The target is a SnoaL-like domain-containing protein from Alphaproteobacteria, and the sequence used here may be just one domain of it. The binding site is mostly helical, with some loop residues, and mixes charged side chains with nonpolar ones.

Target sequence: MNAVTEDYASIKTWFDTWSGYVASVDYEAARQMFDEDLVAFGTWMDVVEGRETVIENQWMSIWGTIKEFRFLTETLQVRISPDRLFAIAVLIWDSTGFHEDGSSYPRPGRATVGMRRVSLGAPWMGVHTHLSLNRGVPQKSFGAPA

Starting design, a 75-residue minibinder: SYREEMEKKAKMMVKYALSRLKEAGVPEDKREQFVKEMEPILKDVLKNGLSHMVLKERFLPLLNKYFEEQRKAQQ

Computed backbone of the complex, before any changes:
Amino acid sequence: MNAVTEDYASIKTWFDTWSGYVASVDYEAARQMFDEDLVAFGTWMDVVEGRETVIENQWMSIWGTIKEFRFLTETLQVRISPDRLFAIAVLIWDSTGFHEDGSSYPRPGRATVGMRRVSLGAPWMGVHTHLSLNRGVPQKSFGAPA
Amino acid sequence: SYREEMEKKAKMMVKYALSRLKEAGVPEDKREQFVKEMEPILKDVLKNGLSHMVLKERFLPLLNKYFEEQRKAQQ
């Protein structure tokens, strides 16, 4: 496998892993995938600085209120630095949100993620995330009904 | 089931908090005390779901109390 294909596959795996943690609401496992200096935009808040601040203010506000979250990694595009230690990833994601009356609605969006690794073969670590909803998608999800 | 999903969400909050406390050097007996103090909060989550109010006004202040106590103990 050449370097370009190897790096793309490693980044694709990183998003598949993150999809699983969002779906299982596993904040601590996902936390291990991100640099402590993470800076983010979410679908709800403006700029948030600090990994734990992002978790406590964005992830915890949203992940438990949606279902079927998945990054569509077949849409993944990457731009990788010459030293292969930094990358920008762009892709689409999907999920299901819930209105206050309990009815569901499609909640798709897109993402830009900045990531770095300390060396070739080391795990990629997220340093920036920007997730936005598609135009017209309601931001507030009330969680699946009982 | 709904209850099983709520229990999983509550467990994930506690898993996160315990990992944070362990990284900060909070001793095991204090982490066990934290879990005991979380019990009424988890009961509320199981009954009523996780709300922004429970997160902001109960969970996070309790977690921060343990960080502050650890910080003072290390001085």

The binder's first helix runs across the site, meeting target residues Ser24 to Arg31 on one side and Glu52 to Lys67 on the other. Its third helix rests against target Glu56 and Met60. All structures and outcomes here are predicted, not measured. Each step alters the best binder so far, called the template, and is compared with it.

Step 1 makes the changes p.Lys15Tyr/p.Tyr16Asn/p.His52Met, and predicted affinity is far lower. In the template's first helix, Lys15 forms a salt bridge with target Asp26, while Tyr16 lies among target Tyr27, Arg31, Ile55 and Met60 and hydrogen-bonds to Glu56. Binder His52, in helix 3, has no stable partner. The variant cannot be placed reliably, plausibly because it loses both a charge pair and a well-seated ring.

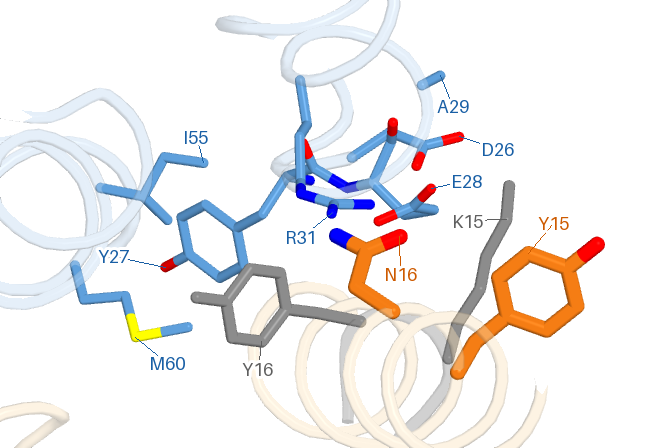
Changes p.Lys15Tyr/p.Tyr16Asn overlaid on the template's pose near target Asp26, Tyr27 and Met60, with old side chains gray, new ones orange and target residues blue. These views use one predicted model apiece and draw its polar contacts as dashes; some don't hold up in repeat predictions, and the text doesn't count them.

Step 2, p.Lys9Met, is strongly disfavored by the calculation. Lys9 in binder helix 1 donates a hydrogen bond to the backbone of target Gly64. Methionine has a similar reach but no donor group, and no convincing complex emerges, which suggests that this position needs a polar tip.

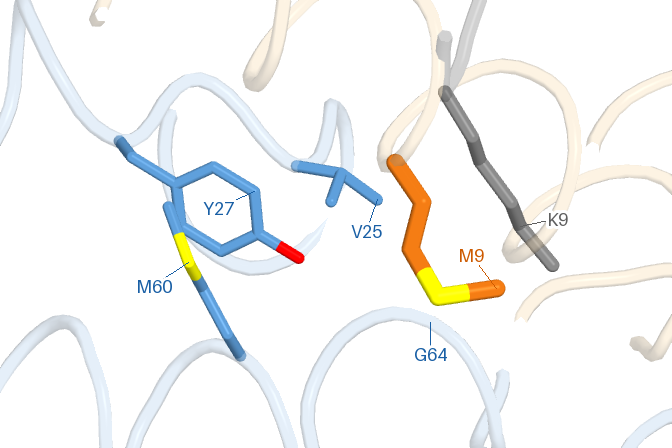
Change p.Lys9Met overlaid on the template's pose, with target Val25, Tyr27, Met60 and Gly64.

In step 3, p.Lys15Arg/p.Leu63Val, the modelled interaction gets much weaker. Arginine keeps the positive charge that faced target Asp26, and Leu63 in binder helix 3 only grazed target Glu56. The variant's placement is uncertain, and the old contacts do not explain so large a loss.

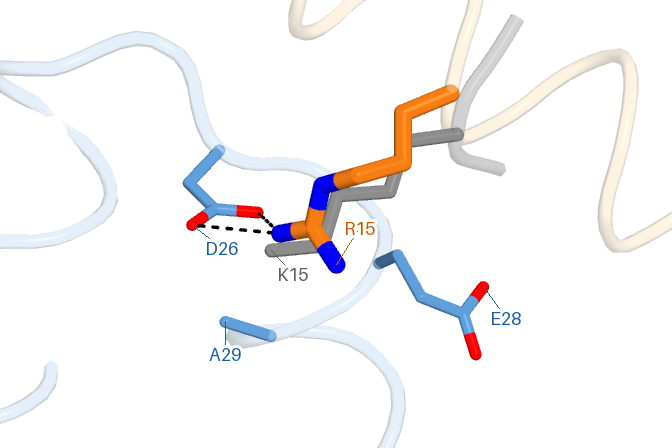
Change p.Lys15Arg beside target Asp26, Glu28 and Ala29.

Step 4 tries p.Glu5Ala/p.Ser19Arg/p.Gln70Ala, and predicted affinity drops sharply. In binder helix 1, alanine cannot keep Glu5's salt bridge with target Lys67, and a long cation replaces the small serine that hydrogen-bonded to target Glu28. Binder Gln70 has no lasting contact. Either interface change could be responsible, and there is no dependable pose to inspect.

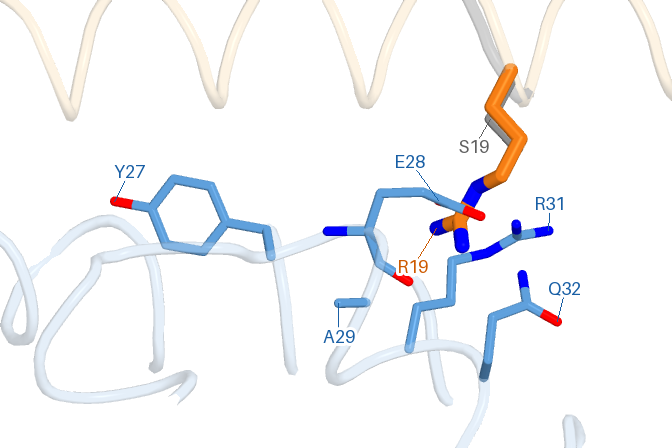
Change p.Ser19Arg overlaid on the template's pose, near target Glu28, Arg31 and Gln32.

With p.Met12Asn/p.Ser19Arg/p.Arg20His in step 5, the modelled interaction is far weaker. All three sit in helix 1, where Met12 rested on target Val25 and Asp26, Ser19 bonded to target Glu28, and Arg20 formed a salt bridge with target Glu56. The variant finds no clear binding mode, and the loss cannot be assigned to any one change.

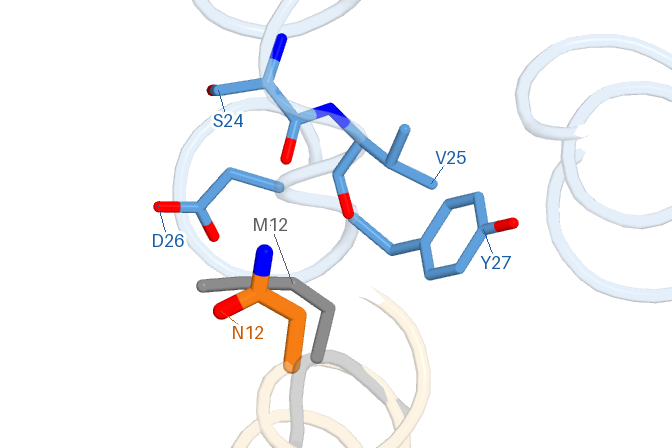
Change p.Met12Asn overlaid on the template's pose, beside target Ser24 to Tyr27.

Step 6 is p.Tyr16Phe, and predicted affinity is much lower. The binder keeps its ring and loses only the hydroxyl that bonded to target Glu56, yet it no longer docks convincingly. That hydrogen bond probably helps fix the ring in a spot that is partly nonpolar and partly charged.

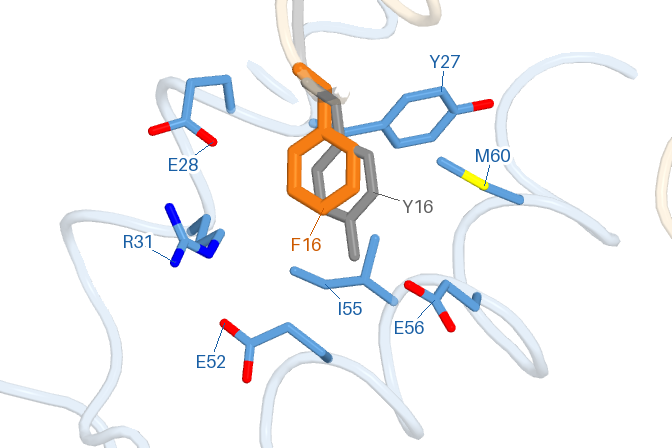
Change p.Tyr16Phe overlaid on the template's pose, among target Tyr27, Arg31, Ile55, Glu56 and Met60.

Step 7, p.Ser19Arg/p.Leu60His, is disfavored by the calculation. Binder Arg19 still touches target Glu28, but it loses serine's hydrogen bond and brings a positive charge close to target Arg31. In helix 3, His60 keeps leucine's contact with target Glu56 and adds a hydrogen bond to its backbone. The cost at position 19 may outweigh that addition.

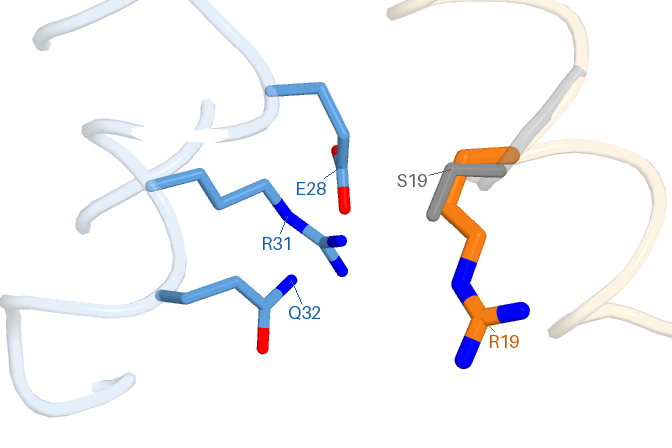
Change p.Ser19Arg with target Glu28, Arg31 and Gln32.

Step 8 takes p.Met12Asn alone, and predicted affinity is higher. Like methionine, the asparagine lies against target Val25 and Asp26, but it also hydrogen-bonds to the backbone of target Ser24 and Val25. A short amide seems well suited to backbone groups left available where a helix turns into a loop. This variant becomes the template. The loss in step 5 evidently required one or both of the accompanying changes.

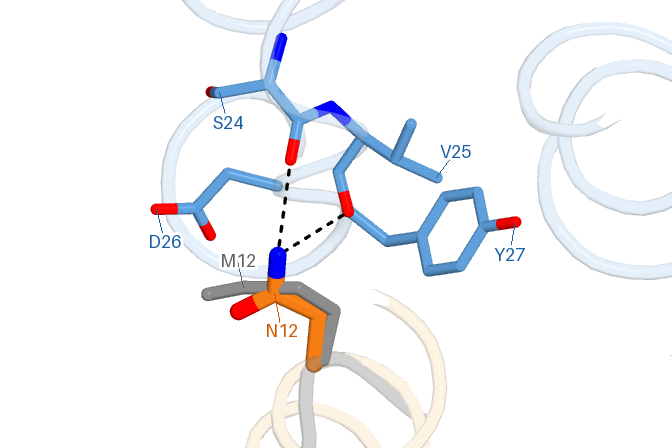
Change p.Met12Asn against target Ser24, Val25, Asp26 and Tyr27.

In step 9, p.Asn12Asp/p.Arg20His, the modelled interaction gets much weaker, with no trustworthy pose. Aspartate has asparagine's shape, but it lacks the amide donor and would place a negative charge near target Asp26. Histidine, shorter than arginine and mostly neutral, is unlikely to keep the salt bridge to target Glu56. Both could contribute.

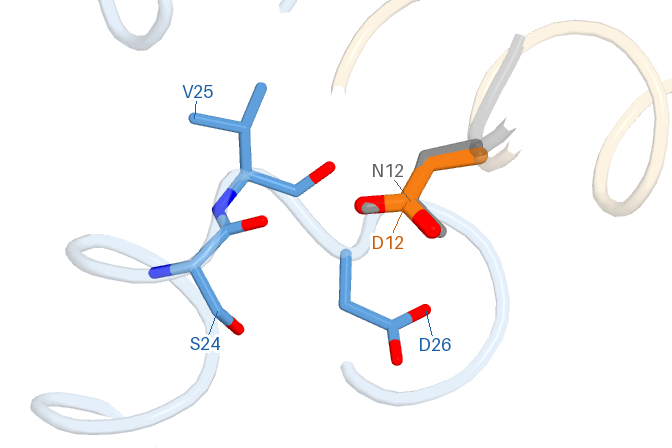
Change p.Asn12Asp overlaid on the template's pose, near target Ser24, Val25 and Asp26.

Step 10 brings p.Leu55Asp/p.Leu60Asn to helix 3, and the calculation strongly disfavors it. Binder Leu55 leaned on target Met60, and Leu60 on target Glu56, whereas their polar replacements hardly reach the surface. Binder Lys9 also loses its hold on target Gly64. This face of helix 3 appears to need nonpolar bulk.

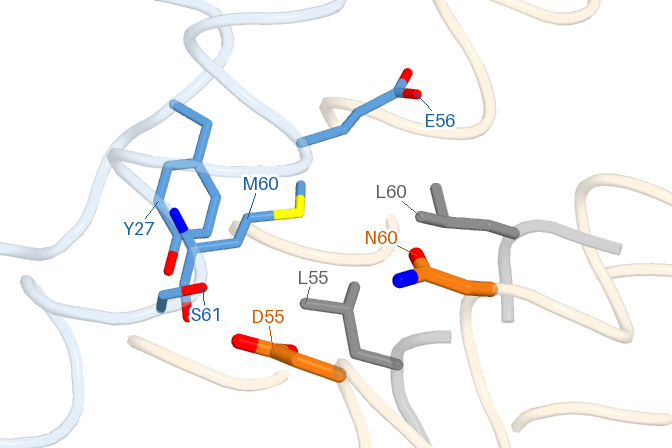
Changes p.Leu55Asp/p.Leu60Asn facing target Tyr27, Glu56, Met60 and Ser61.

Step 11 introduces p.Glu5Asp/p.Lys9Asn/p.Leu46Ile, and the modelled interaction gets stronger. Binder Asp5 keeps the salt bridge with target Lys67 on a shorter side chain. Asn9 trades lysine's hydrogen bond to target Gly64 for one to target Tyr27, which binder Asn12 now touches too. Position 46, in helix 2, makes no regular target contact before or after. The new bond is a plausible source of the gain, though no change is isolated. All three enter the template.

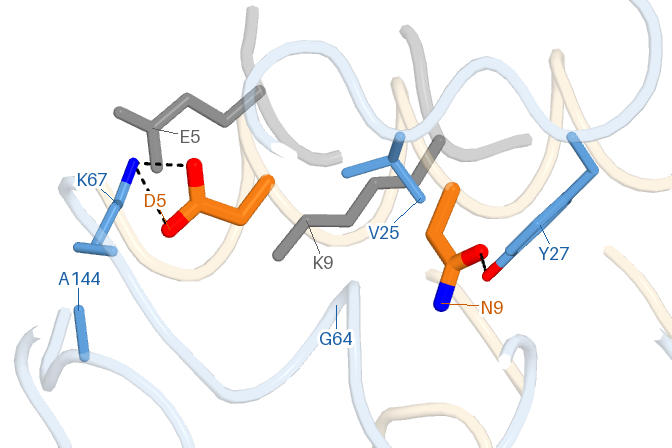
Changes p.Glu5Asp/p.Lys9Asn with target Val25, Tyr27, Gly64 and Lys67.

For step 12, p.Tyr2Phe/p.Lys56Leu, predicted affinity is higher. At the start of helix 1, Phe2 touches only target Ala146, where tyrosine spanned Ala144 to Ala146. In helix 3, Leu56 gives up lysine's hydrogen bond to target Asn57 and settles against target Met60 and Ser61. Binder Met13 now meets target Tyr27 and Met60, and binder Lys8 bonds to the backbone of target Ala23, although some other packing is lost. A better nonpolar fit around Met60 may explain the result. Both changes are carried forward.

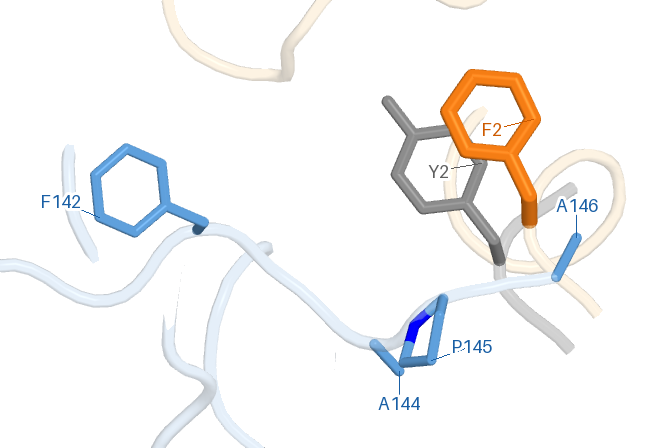
Change p.Tyr2Phe near target Phe142, Ala144, Pro145 and Ala146.

Step 13, p.Asn12Ser/p.Ser19Glu/p.Arg20Ser, is heavily disfavored by the calculation. No reliable complex forms, so the reasons are conjecture. Serine at 12 may be too short for asparagine's backbone bonds, glutamate at 19 would face the like charge of target Glu28, and serine at 20 cannot form a salt bridge with target Glu56.

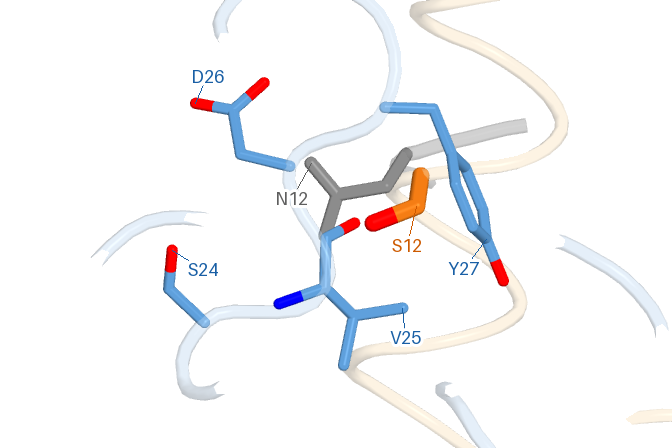
Change p.Asn12Ser overlaid on the template's pose, beside target Ser24 to Tyr27.

With p.Phe2Tyr/p.Met13Lys/p.Leu56Arg in step 14, the modelled interaction gets weaker. Binder Tyr2 adds contact with target Pro145. Lys13 lies against target Tyr27 and Met60 as methionine did, but carries a charge into that largely nonpolar patch. Arg56 leaves target Met60 and Ser61 to hydrogen-bond with Asn57, much as lysine once did. Charge at binder position 13, 56 or both is the likely cost.

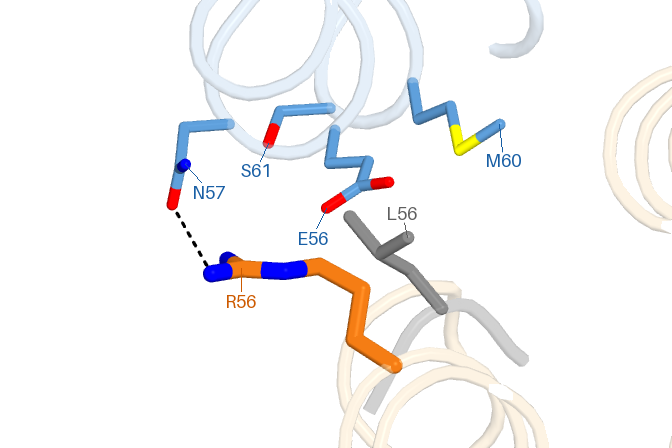
Change p.Leu56Arg with target Glu56, Asn57, Met60 and Ser61.

Step 15 makes p.Arg20Tyr/p.Glu23Tyr/p.Leu60Gln, and predicted affinity is far lower. In the template, Arg20 and Glu23 of helix 1 pair with the opposite charges of target Glu56 and Arg31, and Leu60 also rests on that glutamate. Tyrosines cannot supply those salt bridges, which may be why the variant has no well-defined position on the target.

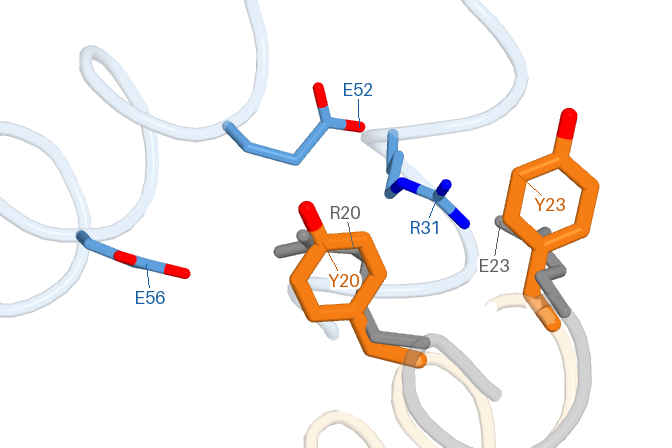
Changes p.Arg20Tyr/p.Glu23Tyr overlaid on the template's pose, near target Arg31, Glu52 and Glu56.

In step 16, p.Ser19Glu/p.Phe59Leu, the modelled interaction weakens greatly and the pose is uncertain. An acid again replaces the serine bonded to target Glu28, while helix 3 loses the ring that lay on target Met60. Charge repulsion and reduced packing are both reasonable explanations.

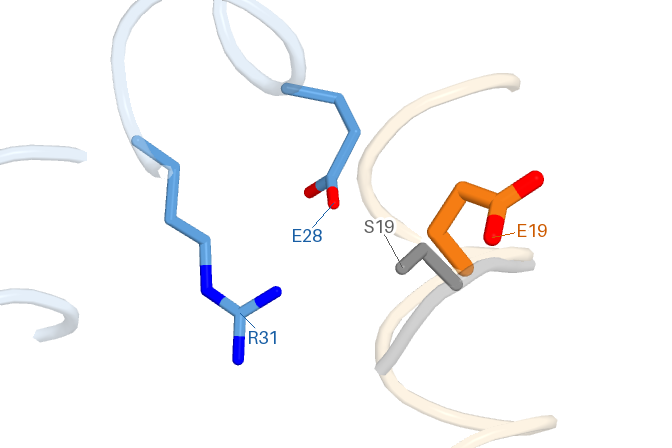
Change p.Ser19Glu overlaid on the template's pose, with target Glu28 and Arg31.

Step 17 is p.Phe2Tyr alone, and predicted affinity is essentially unchanged, so the template keeps Phe2. Either ring rests on target Ala146. This points to position 56 for the gain in step 12, and to positions 13 or 56 for the loss in step 14. The bond from binder Lys8 to target Ala23 disappears here at no evident cost.

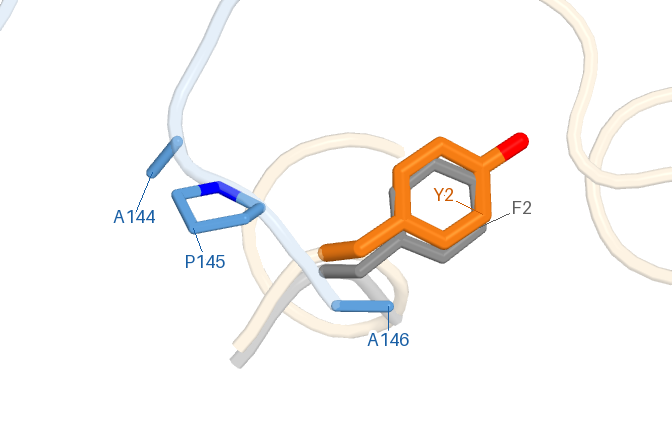
Change p.Phe2Tyr beside target Ala144, Pro145 and Ala146.

Step 18, p.Lys8Gln/p.Asn12Ala/p.Tyr16Phe, is strongly disfavored by the calculation. All three helix 1 positions still touch the target, but their hydrogen bonds are gone: from 8 to the backbone of target Ala23, from 12 to that of Ser24 and Val25, and from 16 to target Glu56. Read alongside steps 6, 8 and 17, this suggests that packing cannot replace the polar bonds at 12 and 16.

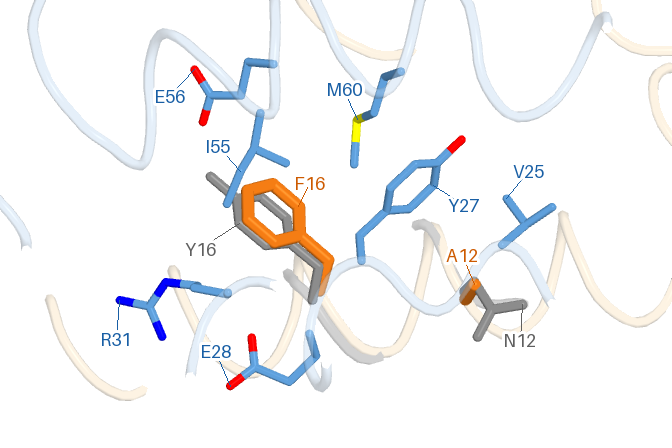
Changes p.Asn12Ala/p.Tyr16Phe among target Val25, Tyr27, Arg31, Glu56 and Met60.

Step 19 tries p.Asn9Phe, and predicted affinity is lower. The hydrogen bond to target Tyr27 is lost, and the ring only brushes target Val25 and Gly64. As with methionine in step 2, a nonpolar side chain seems a poor substitute for a hydrogen-bonding one here.

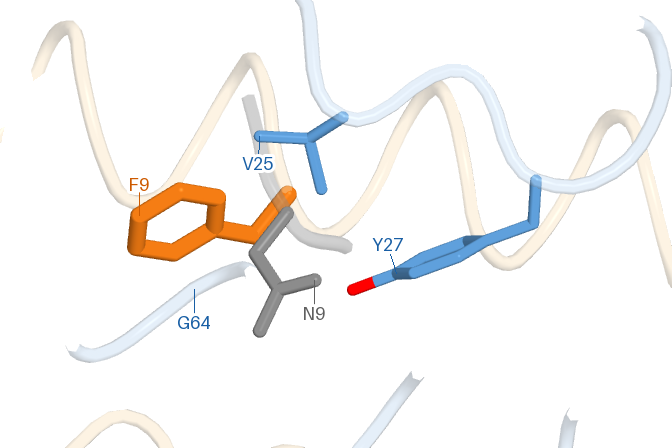
Change p.Asn9Phe near target Val25, Tyr27 and Gly64.

The best design overall is the template from step 12, which carries p.Tyr2Phe/p.Glu5Asp/p.Lys9Asn/p.Met12Asn/p.Leu46Ile/p.Lys56Leu. Its predicted affinity is far higher than that of the starting design, and its interface is modelled with confidence.

Final sequence: SFREDMEKNAKNMVKYALSRLKEAGVPEDKREQFVKEMEPILKDVIKNGLSHMVLLERFLPLLNKYFEEQRKAQQ

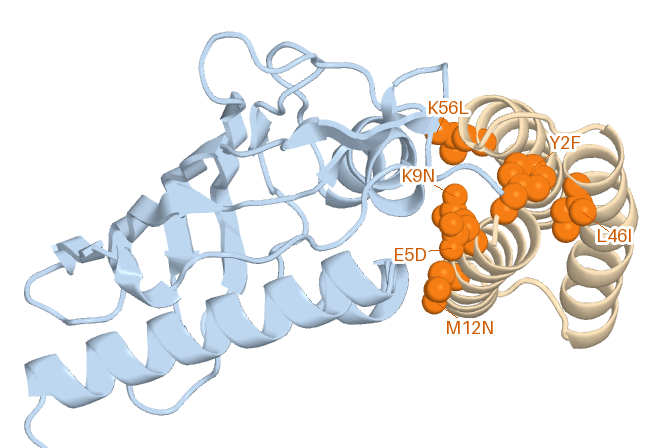
The whole final complex, with the target pale blue, the binder pale orange and side chains that differ from the start as orange spheres.

Against this target, the predictions favor a first helix with well-placed hydrogen-bonding groups. Single changes give the clearest evidence for Tyr16 toward target Glu56, Asn12 toward the backbone of target Ser24 and Val25, and a polar residue at 9, such as asparagine facing target Tyr27. Combined changes suggest, less firmly, keeping a small serine at 19 and complementary charges along the helix: an acid at 5 for target Lys67, lysine at 15 for Asp26, arginine at 20 for Glu56 and glutamate at 23 for Arg31.

Around target Met60 and its neighbors, the predictions favor nonpolar binder residues, notably Leu56, supported by Met13, Leu55, Phe59 and Leu60. Binder position 2 accepts either phenylalanine or tyrosine. The calculation disfavors nonpolar residues at 9 and removal of the hydroxyl at 16, as well as variants that put a long charged side chain at 19, give up the salt bridges, or bring charge into the patch around target Met60.